Reading a nanobody interface with holo-[acyl-carrier-protein] synthase

Target, bacterial holo-[acyl-carrier-protein] synthase: MILGIGTDLVEIQRIRDSIAKGNRLARRILTPAEQSYVEEKQDPAPFIAARFAAKEAILKALGTGLADGINWTDMEIQRDAKGAPSVHLSGRAAEIATTKGVQTIHISLSHTRNQALAFALAEGNPPQ

Starting binder, a nanobody: EVQLVESGGGLVQAGGSLRLSCVASGINVDDHILAWYRQPPGNERDWVATIIEELTTYADSVKGRFTVSRDNAKNTLYLQMNSLEPEDTATYYCWDHDNQIWGQGTLVTVSS

Structure prediction before any mutation:
Amino acid sequence: MILGIGTDLVEIQRIRDSIAKGNRLARRILTPAEQSYVEEKQDPAPFIAARFAAKEAILKALGTGLADGINWTDMEIQRDAKGAPSVHLSGRAAEIATTKGVQTIHISLSHTRNQALAFALAEGNPPQ
Amino acid sequence: EVQLVESGGGLVQAGGSLRLSCVASGINVDDHILAWYRQPPGNERDWVATIIEELTTYADSVKGRFTVSRDNAKNTLYLQMNSLEPEDTATYYCWDHDNQIWGQGTLVTVSS
């Protein structure tokens, strides 16, 4: 059953503004694998924005946040064998998802020139 | 040592506005991931807003009504709350992700 949903919309220009001041944002939000992926791009901002939006959507779908001990790096946005985006949870995020009975998190990403959108759906069985 | 001290709470009528302040010591507010949380009476703490460098993000229930900002000269984080509703009644907390430190909270009561 559906245990939660979340969406987030990120203005790509805000990511560009943060990058222009240094690369601290990417290091705070992205795993090393994600950092390598976005650094391969001539323009990393849309890819960073999409991953930030995805992670925010996942937190909303789980009904949790950073104050529960979660870091953005507990969530790694990946691509499955068919090229569709997926998420791997680790650390505290994985513990909370398990406690809530979440078995699968589905994500979908889209963007325009100016904005990145993410949707997350948490699926599973609520604990007794 | 790191301390966060919230202020600016009080009683306000629905539709009104308040600005909360969170004065920090032991950190620079421009270097940290900071957030606002709130705890409605008899409920758990709910996330309200986060600020990371140039990025701000908001809970869906407050988006468009609340704005987080900071003043580096005063080492202070702000939460501007507009179009307040009775459901916004809560104790509001400032939180520093990097040190995992909470402020003591400031009570906001919104009456109809």

Residues are numbered sequentially along each chain, not by an antibody scheme. The site is mostly helical and combines the target's hydrophobic I15, L25, F52 and W72, charged residues including K21, R24, R28, E56 and K60, and a loop carrying L66 and A67. The binder meets it with all three CDR loops and part of its framework.

All structures and binding effects here are computed, and only experiments could confirm them. Each step makes substitutions in the running best, initially the starting binder.

1. What do I33R, L55W and D98Y together do to affinity for the target? Prediction: They lower it greatly. Originally, binder I33 lies against target R28 and W72, L55 nestles among target R14, I15, L25 and F52, and D98 forms a salt bridge with target R28. The variant cannot be placed reliably, so no single substitution can be blamed.

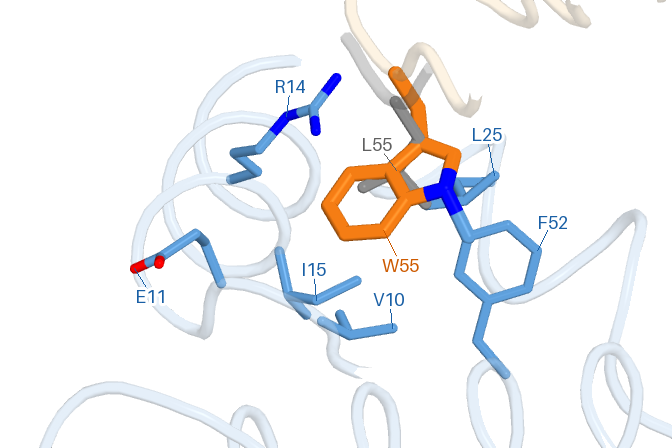
L55W near target I15, L25 and F52, with the old side chain gray, the new one orange and target residues blue. The close-ups each come from a single predicted structure, whose polar contacts are dashed; the text follows the consensus of the predictions, so the two can differ.

2. Is it correct to say that the I33T, L55W, Y58R variant outperforms the running best? Prediction: Incorrect; it underperforms. Binder T33 trades hydrophobic contact for a hydrogen bond to target R28, W55 additionally reaches target V10, and R58 gives up a faint touch on target K60. Binder I52, E53 and E54 all lose contacts, suggesting that CDR2 shifts, perhaps to accommodate tryptophan.

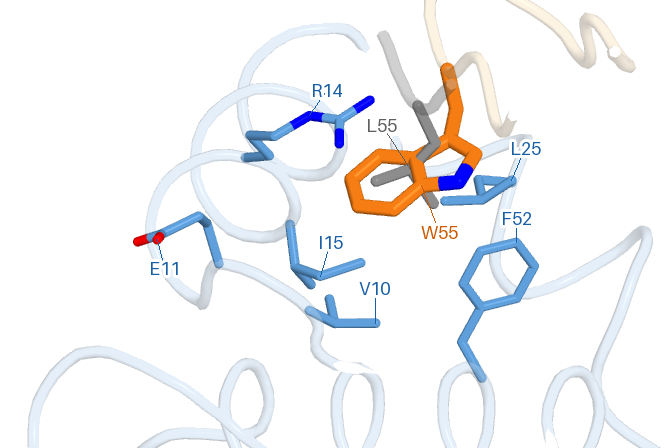
L55W among target V10, R14, I15, L25 and F52.

3. Is L55D a gain-of-affinity substitution? Prediction: No, it sharply reduces affinity. The CDR2 leucine sits against target I15, L25, F52 and R14, whereas the aspartate variant finds no dependable binding position. Burying a charge in this largely hydrophobic pocket is probably costly, even with an arginine nearby.

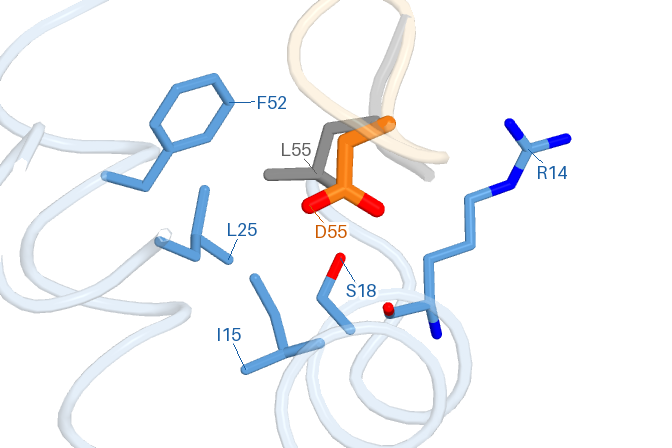
L55D, overlaid on the earlier design's pose, near target R14, I15, L25 and F52.

4. True or false: D31E with D98Y would favor binding. Prediction: False; binding would be about the same, and the running best stays. Binder residue 31 exchanges its salt bridge with target R24 for a backbone hydrogen bond to target R28, while Y98 makes no lasting contact. Binder E53 takes over the salt bridge to R28, which may offset the losses.

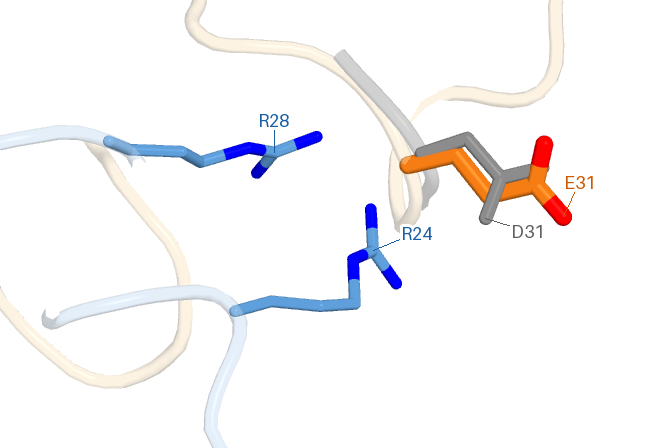
D31E beside target R24 and R28.

5. Do T50I, L55K and T57V improve complementarity with the target? Prediction: No, binding worsens greatly. Beforehand, binder T50 grazes target W72, and T57 touches target F52 and hydrogen-bonds to target E56. Valine lacks that hydroxyl, and lysine brings charge to the leucine's pocket. Either could matter, but the modelled complex is too uncertain to tell.

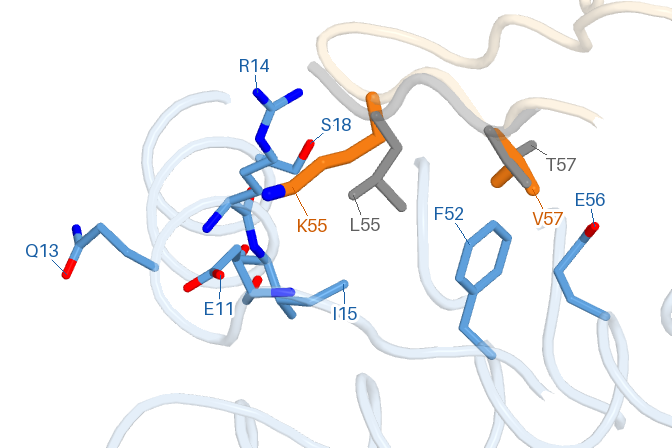
L55K and T57V, overlaid on the earlier design's pose, near target R14, I15, F52 and E56.

6. What does D98F do to affinity? Prediction: It lowers it. The CDR3 salt bridge to target R28 becomes a ring resting against the arginine, and binder I33 loses its own contact there. Unlike in step 4, no replacement salt bridge appears, which may explain the cost.

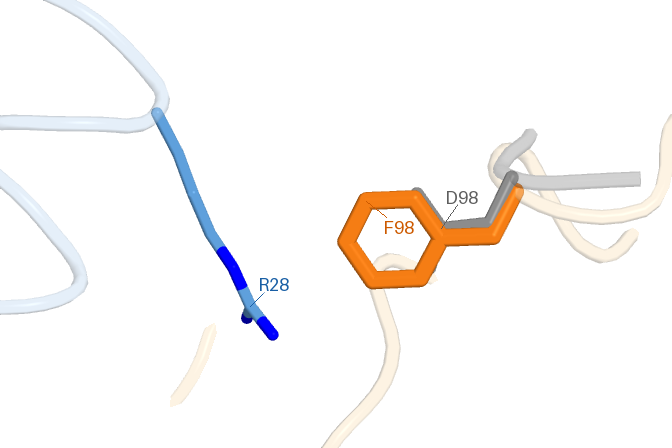
D98F beside target R28.

7. Is it correct to say that the T56I, T57I variant outperforms the running best? Prediction: Incorrect; it falls behind. Binder residue 56 has no stable target contact in either form. Binder I57 still touches target F52 and E56 but cannot hydrogen-bond to the glutamate, the likeliest reason for the decline.

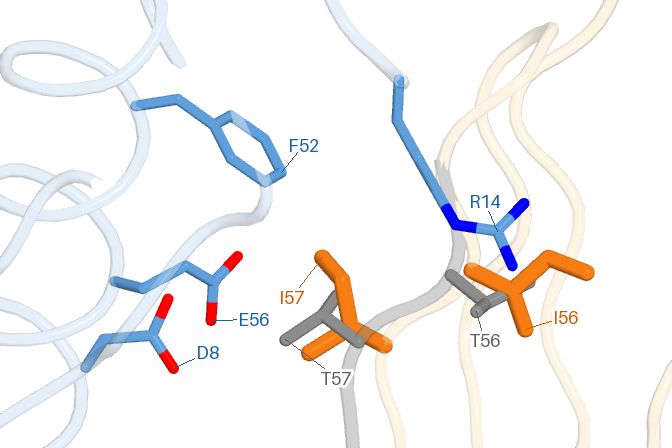
T57I and T56I near target D8, R14, F52 and E56.

8. Is T50P with D98N a gain-of-affinity pair? Prediction: No, affinity falls steeply, and no trustworthy complex emerges. Asparagine removes the charge that pairs with target R28, while proline may distort the binder's backbone at the start of CDR2, near target W72. Their effects cannot be separated.

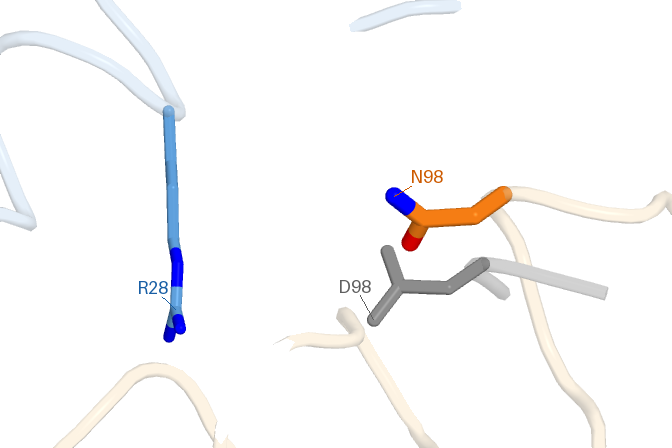
D98N beside target R28.

9. True or false: I52R would favor binding. Prediction: False; it would strongly disfavor binding. Binder I52 in CDR2 rests on target L25, F52 and W72, and with arginine the binder has no well-defined placement. A long, charged side chain probably suits this hydrophobic patch poorly.

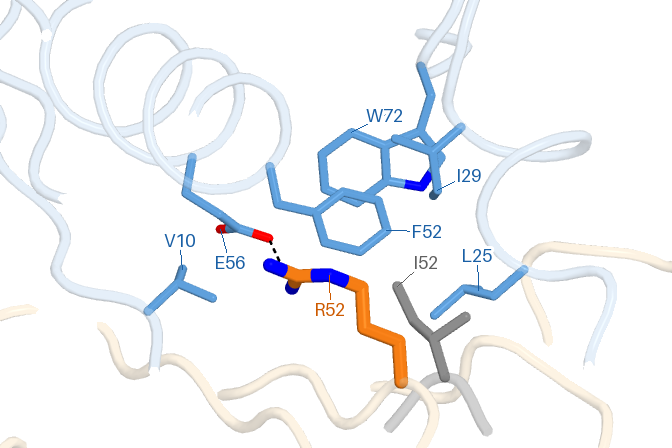
I52R near target L25, F52 and W72.

10. Does L55Y improve complementarity? Prediction: No, binding worsens. Tyrosine keeps the leucine's partners and adds target V10, but binder E54 loses target D17, and binder T57 loses its hydrogen bond to target E56. As in step 2, reaching farther seems to unsettle the rest of CDR2.

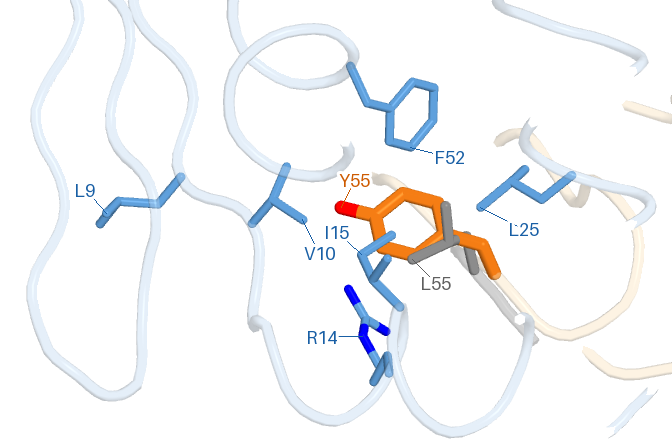
L55Y among target V10, R14, I15, L25 and F52.

11. What do T57S and N99S do to affinity? Prediction: They raise it, and both enter the running best. Binder S57 keeps the hydrogen bond to target E56 while giving up contact with target F52; binder residue 99 in CDR3 engages the target neither before nor after. A smaller hydroxyl-bearing side chain may fit more easily, though neither substitution is tested alone.

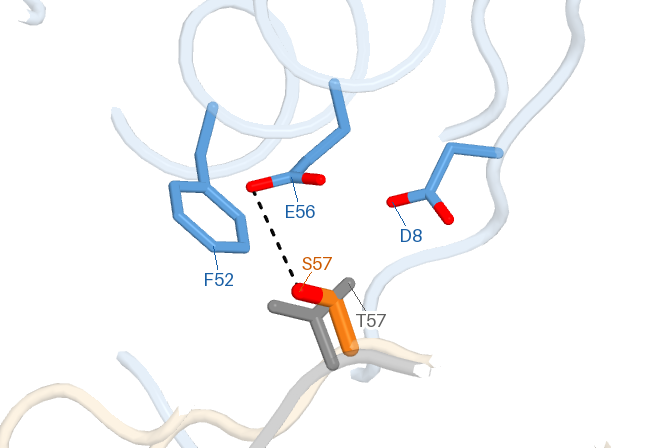
T57S near target D8, F52 and E56.

12. Is it correct to say that the L55I, S57I, D98Y variant outperforms the running best? Prediction: Incorrect; it does far worse, with no credible binding arrangement. The substitutions alter branching in the pocket by target L25 and remove the groups that pair with target E56 and R28. The individual cost of isoleucine at binder position 55 remains unknown.

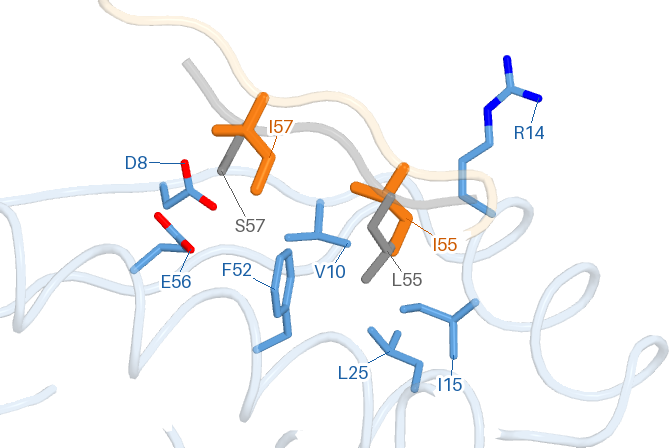
L55I and S57I near target I15, L25, F52 and E56.

13. Is I52Q with L55D a gain-of-affinity pair? Prediction: No, it greatly reduces affinity and leaves the binder's position unresolved. Both original side chains cover target L25 and F52, and both replacements are polar. L55D is already damaging alone in step 3, so little can be concluded about glutamine.

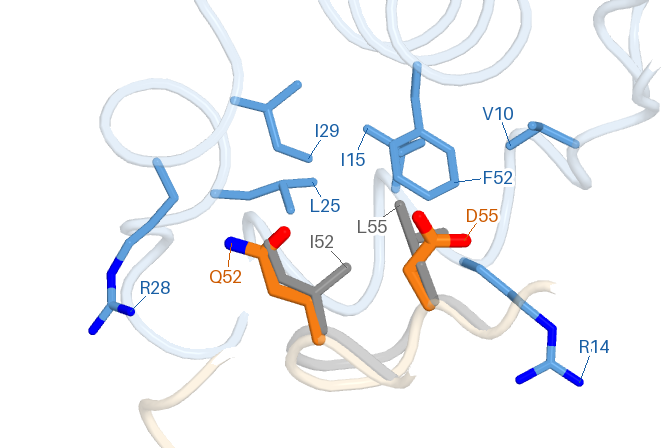
L55D and I52Q, overlaid on the earlier design's pose, near target I15, L25 and F52.

14. True or false: H97G would favor binding. Prediction: True, and it joins the running best. Binder H97 in CDR3 touches target L66 and, by this stage, hydrogen-bonds to target N71; glycine does neither. However, binder I33 and I52 gain contact with target W72, and binder Y58 gains a backbone hydrogen bond to target K60. Removing the ring may let the binder settle more closely.

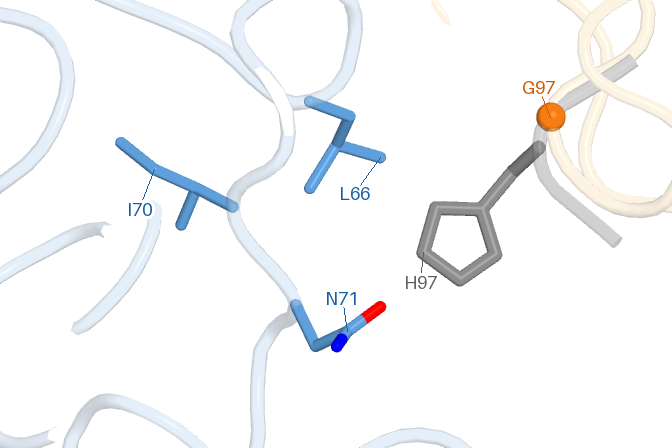
H97G near target L66, I70 and N71.

15. Does L55F improve complementarity? Prediction: No, binding worsens greatly, and the variant cannot be docked convincingly. Phenylalanine is hydrophobic like leucine, so the pocket at target I15, L25 and F52 seems to select for shape too. The contacts do not explain why tyrosine costs less in the earlier design.

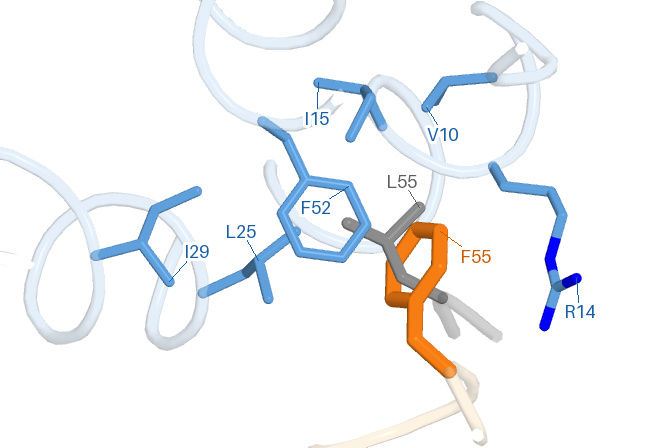
L55F near target R14, I15, L25 and F52.

16. What do D31E, I33V and Y58D do to affinity? Prediction: They raise it, and all three are carried forward. In the binder's CDR1, E31 leans on target R24 without the former salt bridge and keeps a backbone hydrogen bond to target R28, while V33 retains target W72 but releases R28. Binder D58 preserves the backbone hydrogen bond to target K60, whose positive charge may suit an acidic neighbor. The contacts neither explain the gain nor single out a substitution.

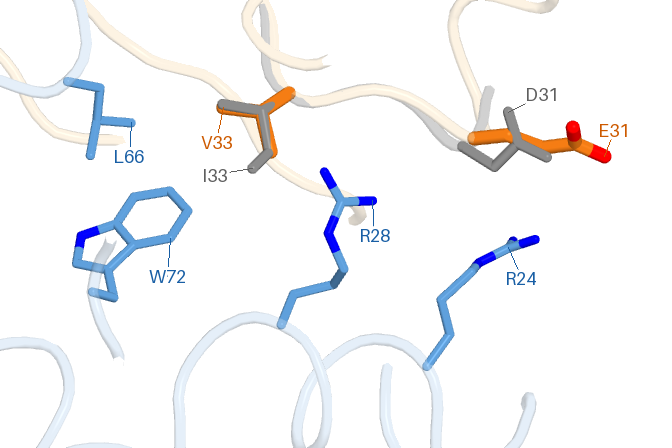
I33V and D31E near target R24, R28 and W72.

17. Is it correct to say that the V33Y, L55R, S57G variant outperforms the running best? Prediction: Incorrect; it underperforms badly and has no reliable pose. The substitutions add bulk beside target W72, put charge in the leucine's pocket and remove the serine hydroxyl, now bonded to both target D8 and E56. Any of these could contribute.

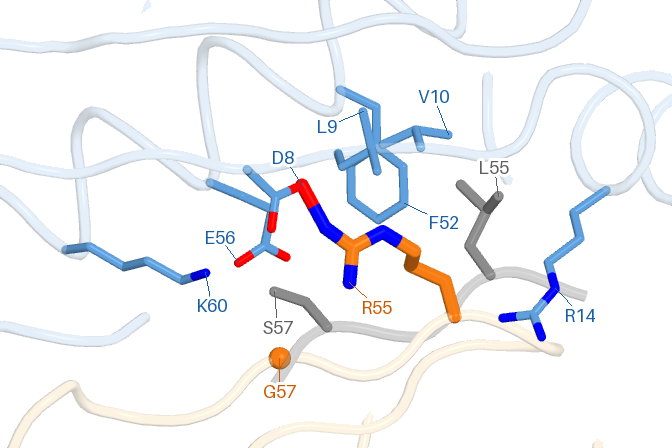
L55R and S57G near target D8, R14, F52 and E56.

18. Is T50L with S57K a gain-of-affinity pair? Prediction: No, affinity drops sharply. Binder L50 loses the threonine's contact with target W72. Binder K57 forms a salt bridge with target D8 and reaches target L9 and F52, but leaves E56. Meanwhile, the binder's framework loses Y37's hydrogen bond to target A67 and W47's contact with target K60, suggesting that the longer side chains displace it.

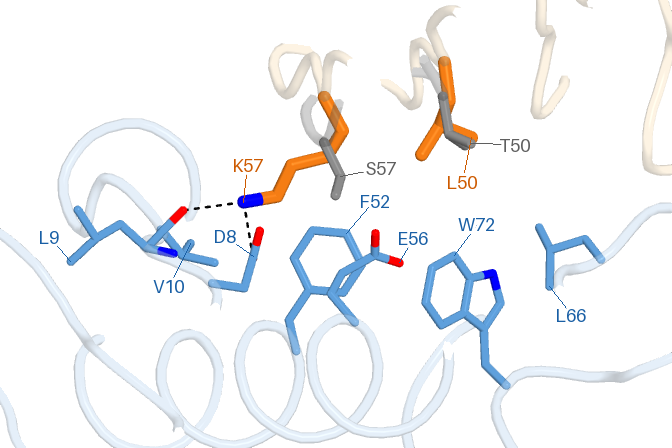
S57K and T50L near target D8, L9, E56 and W72.

19. True or false: W95M would favor binding. Prediction: False; it would strongly disfavor binding. Binder W95 in CDR3 spans target L66 and A67, whereas methionine reaches only A67. Binder V33 and T50 also lose target W72, so the broad ring probably supports the surrounding interface as well.

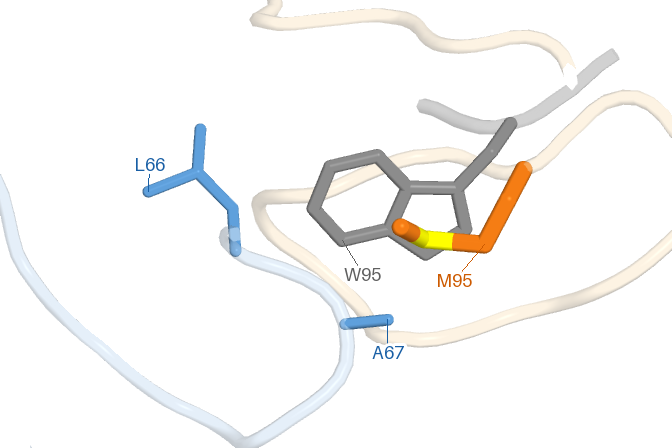
W95M beside target L66 and A67.

The overall best comes from step 16. It carries D31E, I33V, T57S, Y58D, H97G and N99S, and is predicted to bind far better than the starting binder, with a confidently modelled interface.

Final binder: EVQLVESGGGLVQAGGSLRLSCVASGINVDEHVLAWYRQPPGNERDWVATIIEELTSDADSVKGRFTVSRDNAKNTLYLQMNSLEPEDTATYYCWDGDSQIWGQGTLVTVSS

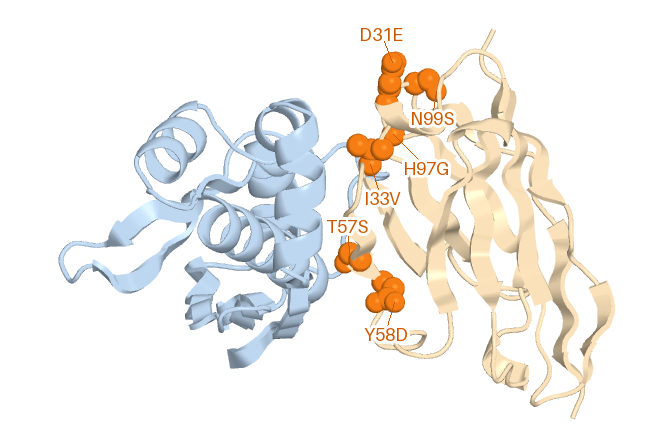
The final complex, with the target pale blue, the binder pale orange and side chains that differ from the start as orange spheres.

The predictions favor a hydrophobic center of closely fitted shape: binder L55 among target I15, L25 and F52, binder I52 against target L25, F52 and W72, and binder W95 across target L66 and A67. They favor small side chains nearby, with glycine at binder position 97 and, less certainly, valine at 33, threonine at 50 and serine at 57, whose hydroxyl serves target D8 and E56.

Around this center, the favored design offers acids to the target's basic residues: binder E53 to R24, E54 to K21, D60 to K60 and D98 to R28. Of these, only D98 is varied, and it appears dispensable when another acid takes over. Binder Y37, W47 and W102 provide untested framework contacts with target A67 and K60.

The predictions argue against charge at binder positions 52 and 55, aromatic rings at 55, methionine at 95 and, tentatively, losing the hydroxyl at 57. They also caution against larger side chains that win a new contact while disturbing their neighbors.